Side-chain changes in a minibinder against pseudouridine synthase

The target was a pseudouridine synthase from Pseudomonadota, a type of enzyme that converts uridine in RNA to pseudouridine. The site combined strands bearing hydrophobic and basic side chains with neighbouring loops.

Target sequence: MTGATTGERLQKVLAQAGFGSRREIEDWIRQGWVTVNGHPAVLGTRVKPGDKVRVGGRTLRVQQAREVRVLLYHKPAGRIVSRHDPEGRPSVFDHLPPLHGARWVPVGRLDYNTEGLLVFTTSGELANRLMHPRYAVEREYAVRVRGALSEEAKRRLLAGVRLEDGVARVESLEDAGGSGTNVWYRITLREGRYREVRRLIAAVGHEVSRLIRIRFGPLVLPPKLGRGRCLELTPDEVKALLEEVGLGALAQSAGRAEGLSSNRRSPATVKPSNRQRFVGRGDKGGGVRRPAGRRHNRSGCD

Starting minibinder, 67 residues: DDEIVRIFGLDPAEVSPETRRLVRELYEEFKDKLDPVILWILFRIALEAGEDPREEMRRQVPGWRSQ

Every structure and binding outcome here came from computation, not experiment.

In the starting model, binder helix 3 laid Val37, Ile38, Trp40, Ile41 and Ile45 against the target. Binder Asp35 and Glu48 formed salt bridges with target Arg186 and Arg227, respectively, while helix 4 met the target loop around Ser179. This design was the first incumbent, the best so far, on which each mutant was built and against which it was judged.

1. Glu14Ser with Ile38Leu was predicted to leave the binder holding the target far less tightly. Binder Glu14, in a loop, had made no lasting contact, whereas Ile38 in helix 3 had rested against target Ala176 and Trp184. The mutant could not be placed reliably. Leucine's different branching may have fitted that surface poorly, but the changes were not tested separately.

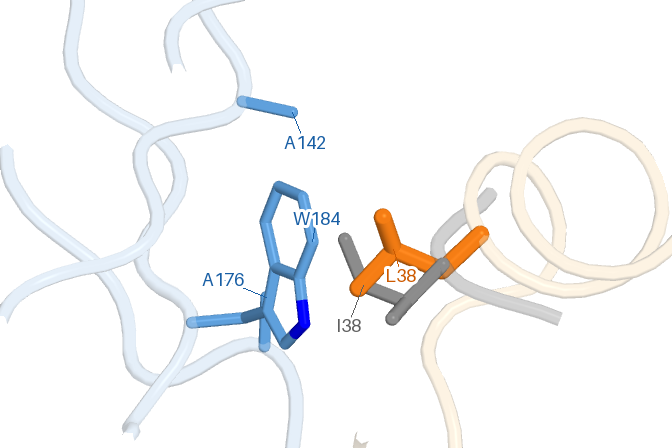
Ile38Leu, with the old side chain gray, the new one orange, and target Ala142, Ala176 and Trp184 blue. These views use one predicted model apiece and draw its polar contacts as dashes; the text follows the consensus of the predictions, so the two can differ.

2. Gly9Asn with Pro62Ser was assessed; in the prediction, the binder fell far short of the incumbent. Binder loop residue Gly9 had only grazed target Pro223 and Lys224, and Pro62 in helix 4 had leaned on target Ser179. No dependable complex emerged. Replacing glycine or proline alters backbone preferences, so either change could have been responsible.

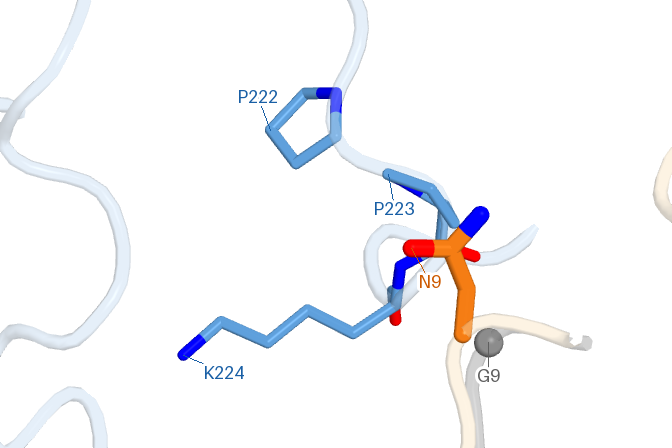
Gly9Asn, overlaid on the incumbent's pose, near target Pro222, Pro223 and Lys224.

3. All told, the Ile45Leu mutant was expected to bind more weakly. In binder helix 3, Ile45 had contacted target Arg210; leucine met Arg227 instead, and the binder shifted. Binder Lys33 gained a backbone hydrogen bond with target Gly178, but binder Trp40 came off target His74. Side-chain shape apparently mattered here even at constant size.

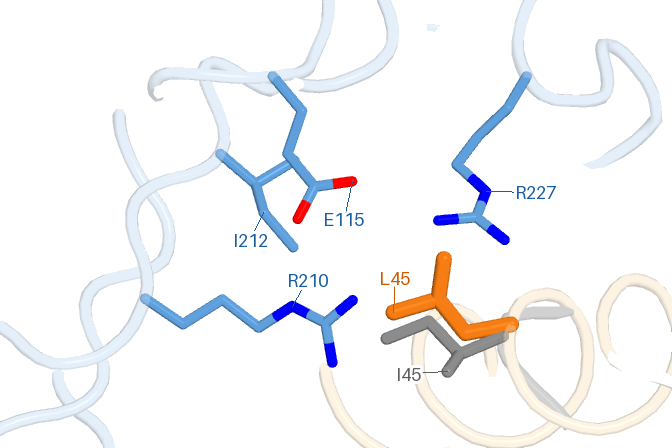
Ile45Leu in the mutant's pose, among target Glu115, Arg210, Ile212 and Arg227.

4. In the computational screen, Leu42Gln with Gln60Leu was predicted to weaken binding greatly. Binder Leu42 in helix 3 had just brushed target Trp184. Gln60 in helix 4 had hydrogen-bonded to that tryptophan, lain against target Asn182 and paired backbones with target Ser179. The mutant had no credible placement. Leucine's side chain cannot hydrogen-bond, although a polar residue at 42 might also have unsettled the binder.

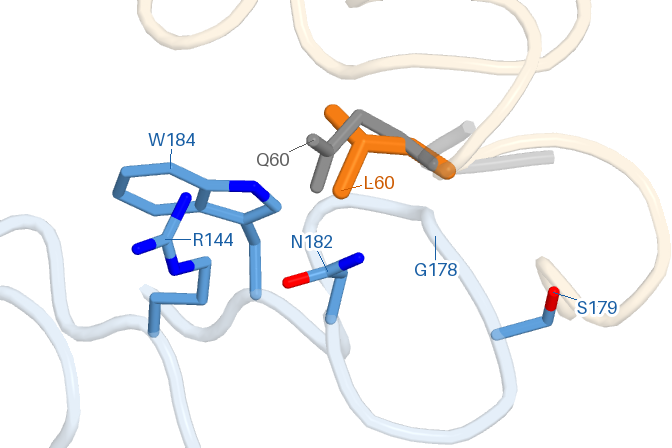
Gln60Leu, overlaid on the incumbent's pose, with target Ser179, Asn182 and Trp184.

5. The Ile45Lys and Glu48Asp mutant looked, as modelled, like a far worse binder than the incumbent. These helix 3 positions had engaged target Arg210 and Arg227, and no trustworthy arrangement remained. Lysine may have been repelled by the arginines, and the shorter aspartate may have struggled to reach Arg227.

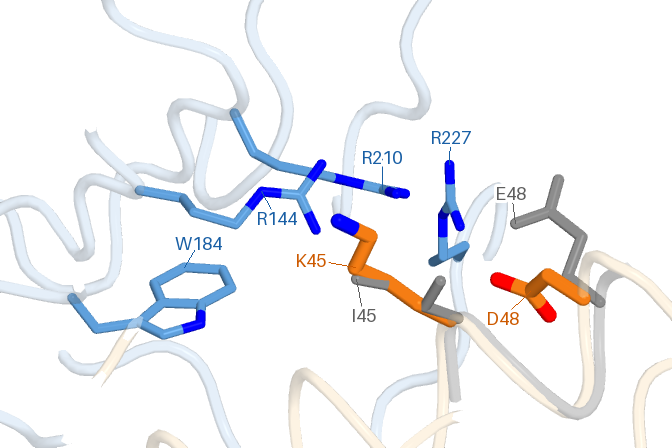
Ile45Lys and Glu48Asp, overlaid on the incumbent's pose, with target Arg144, Trp184, Arg210 and Arg227.

6. Ile45Leu with Gln60Ser was computed to leave the binder less tightly bound. Leu45 again traded target Arg210 for Arg227, and binder Lys33 again bonded to target Gly178. Ser60 only skimmed the region where glutamine had bonded to target Ser179 and Trp184, probably because it was too short. Since Ile45Leu had already fallen behind alone, serine's share was unclear.

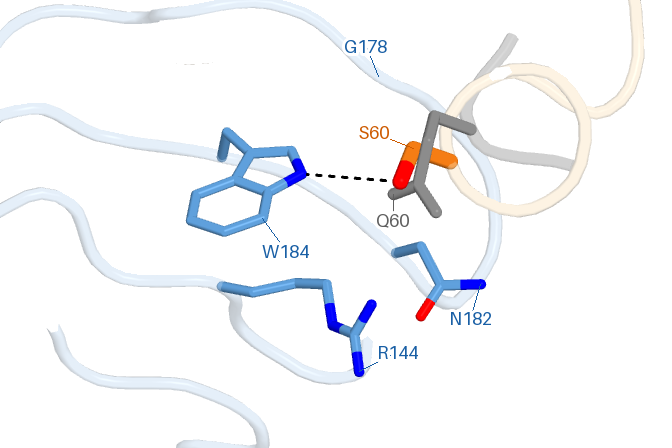
Gln60Ser beside target Arg144, Gly178, Asn182 and Trp184.

7. Pro62Glu was assessed; the binder was predicted to underperform the incumbent. Proline's packing against target Ser179 dwindled to a glancing touch. Binder Val61 gained a backbone hydrogen bond to Ser179, and binder Trp64 settled against target Thr181, but these additions apparently did not compensate.

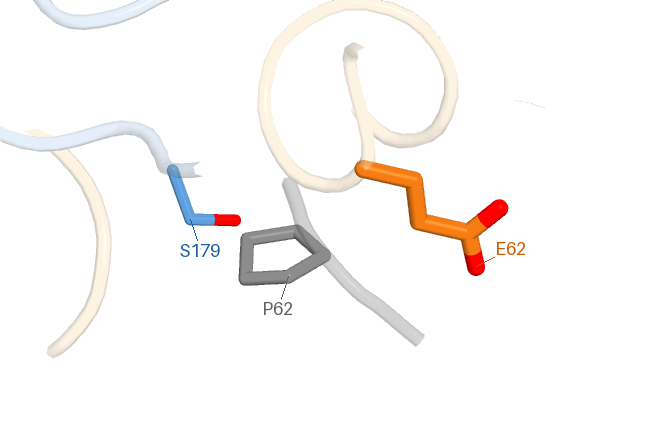
Pro62Glu in the mutant's pose, beside target Ser179.

8. Overall, the Pro62Asp mutant was expected to bind far more weakly. With proline's contact to target Ser179 removed, the binder found no well-defined position. Every replacement so far was consistent with proline helping to shape this end of helix 4, though the contacts did not explain why aspartate fared worse than glutamate.

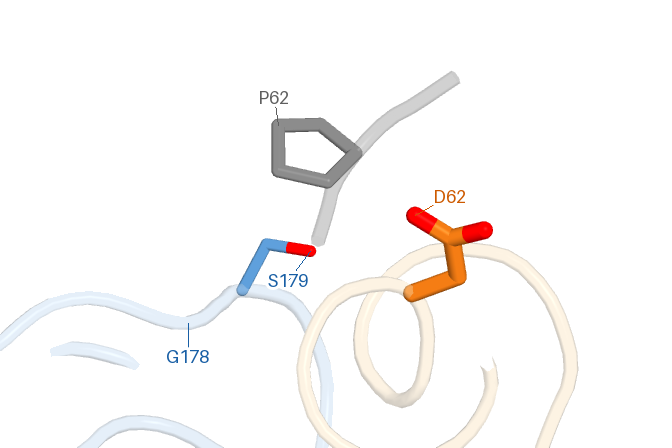
Pro62Asp, overlaid on the incumbent's pose, near target Gly178 and Ser179.

9. In the screen, Ile45Tyr with Pro62Glu was predicted to strengthen binding greatly. Tyr45 kept isoleucine's contact with target Arg210, extended to His74, Glu115 and Arg227, and hydrogen-bonded to His74. Glu62 again hardly met target Ser179. Binder Arg44 gained packing against target Lys224, and binder Lys33 and Val61 gained backbone hydrogen bonds to target Gly178 and Ser179. Comparison with mutant 7 pointed to tyrosine as the source of the gain, plausibly because its broad ring and polar tip suited this partly charged surface. Both changes were carried forward in the new incumbent.

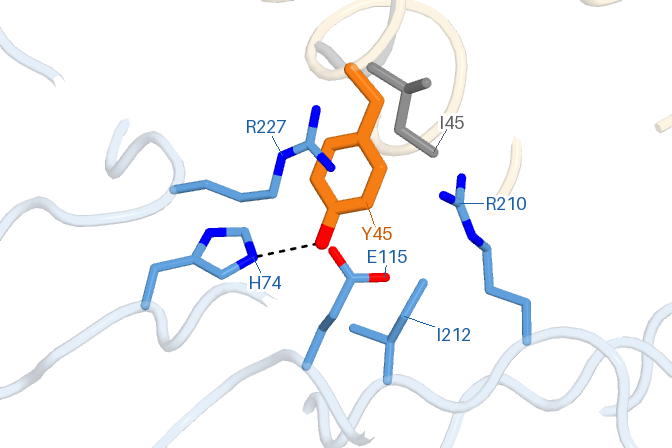
Ile45Tyr in the mutant's pose, among target His74, Glu115, Arg210, Ile212 and Arg227.

10. The Tyr45Phe and Gly63Asp mutant looked, by computation, like a much poorer binder than the incumbent. Phenylalanine kept most of the ring's packing and added target Ile212, but lost His74 altogether. Binder loop residue Gly63 had made a backbone hydrogen bond to target Ser179; aspartate merely brushed Thr181. The binder moved, and its Arg44 lost target Pro223 and Lys224. The missing hydroxyl, the lost glycine flexibility or both could have mattered.

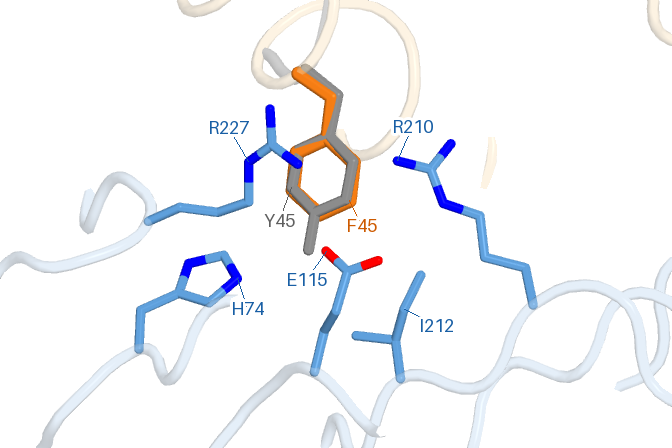
Tyr45Phe among target His74, Glu115, Arg210, Ile212 and Arg227.

11. Val37Phe was predicted to leave the binder far less tightly bound. This helix 3 position kept target Ile214 and added Leu221, while binder Trp40 and Tyr45 gained hydrogen bonds to target Pro223 and Glu115. However, binder Ile38 lost target Ala176, and binder Arg44 lost Pro223 and Lys224. The bulky ring may have kept the helix from seating properly.

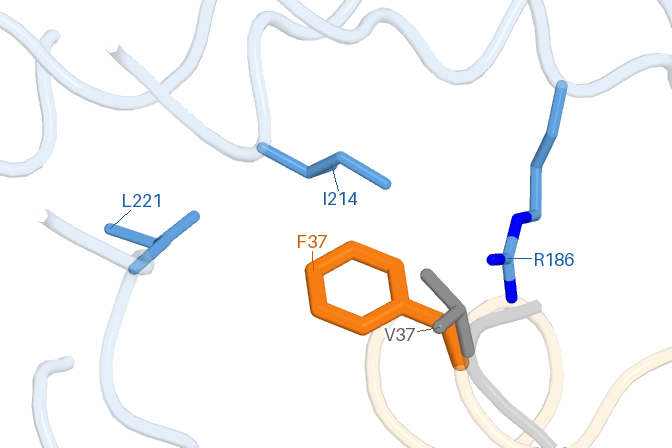
Val37Phe near target Arg186, Ile214 and Leu221.

12. Ala49Gln with Ser66Glu was assessed; the modelled binder underperformed the incumbent. Neither position had made a persistent contact. Gln49 in helix 3 now grazed target Arg227, and loop residue Glu66 stayed unengaged. Binder Tyr45 gained a hydrogen bond to target Glu115, but binder Lys33 lost target Gly178, and binder Arg44 lost Pro223 and Lys224. The cost seemed indirect.

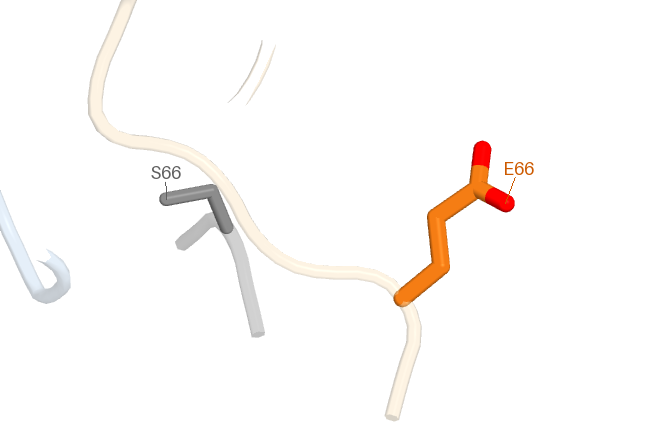
Ser66Glu in the mutant's pose, with no target residue near enough to draw.

13. All told, the Glu48Trp mutant was expected to bind far more weakly. Binder Glu48 had held target Arg227 through a salt bridge and a hydrogen bond to its backbone. With tryptophan, no reliable complex was found. Lost charge, added bulk or both probably undid this anchor on helix 3.

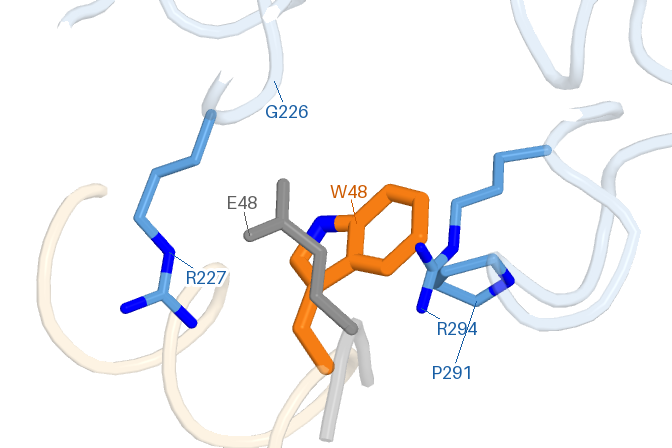
Glu48Trp, overlaid on the incumbent's pose, with target Gly226, Arg227, Pro291 and Arg294.

14. In the screen, Leu10Met with Glu14Asp was predicted to weaken binding sharply. Neither binder loop position touched the target consistently, before or after. Binder Arg44 came away from target Lys224, but the contacts did not explain so large a drop.

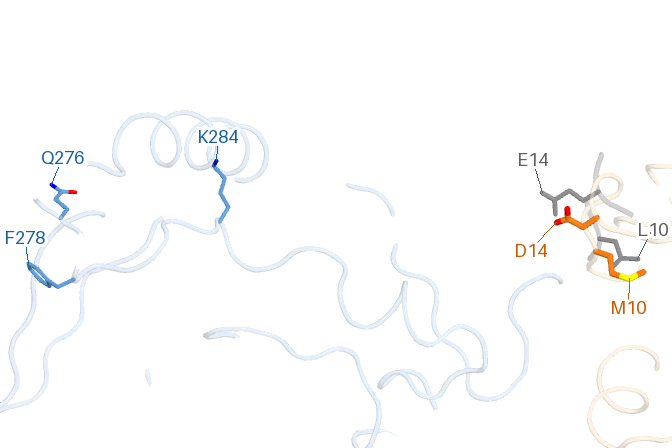
Leu10Met and Glu14Asp with target Gln276, Phe278 and Lys284.

15. The Trp64Arg mutant looked, in the prediction, like a better binder than the incumbent. In the binder's terminal loop, tryptophan had only skirted target Thr181 and Asn182. Arg64 made a backbone hydrogen bond to Asn182, while binder Lys33 lost its bond to target Gly178. A flexible polar residue may have let the loops meet more closely. The change was kept.

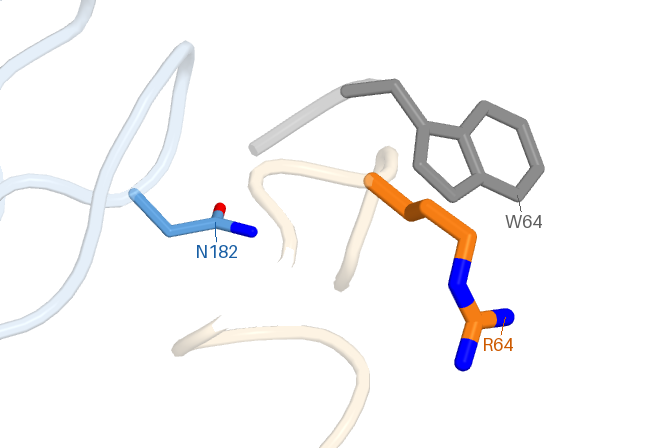
Trp64Arg beside target Asn182.

The best design was mutant 15, carrying Ile45Tyr, Pro62Glu and Trp64Arg. It was predicted to bind far better than the start, with a confidently modelled interface.

Final sequence: DDEIVRIFGLDPAEVSPETRRLVRELYEEFKDKLDPVILWILFRYALEAGEDPREEMRRQVEGRRSQ

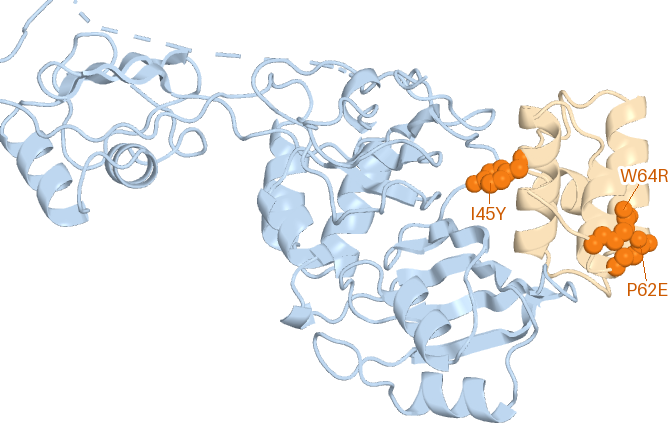
The final complex, with the target pale blue, the binder pale orange, and Ile45Tyr, Pro62Glu and Trp64Arg as orange spheres.

The predictions favoured a hydrophobic face on binder helix 3: compact Val37 against target Ile214, Ile38 against Ala176 and Trp184, and the never-varied Trp40 and Ile41 alongside. At binder position 45 they preferred tyrosine, whose ring spanned target Arg210 and Arg227 while it hydrogen-bonded to His74. Binder Glu48 supplied a long acidic partner for target Arg227, and binder Asp35 and Arg44, also never varied, held target Arg186 and the Pro223 backbone.

Beyond that helix, the favoured design used binder Gln60 to bond to target Trp184, and nearby backbone to engage target Ser179 and Asn182, with arginine preferred over tryptophan at 64. Glu62 came along with Tyr45 and was unfavourable alone. The predictions argued against bulky rings at binder positions 37 and 48, leucine at 45 and aspartate at 62, and against assuming that residues outside the interface could be changed freely.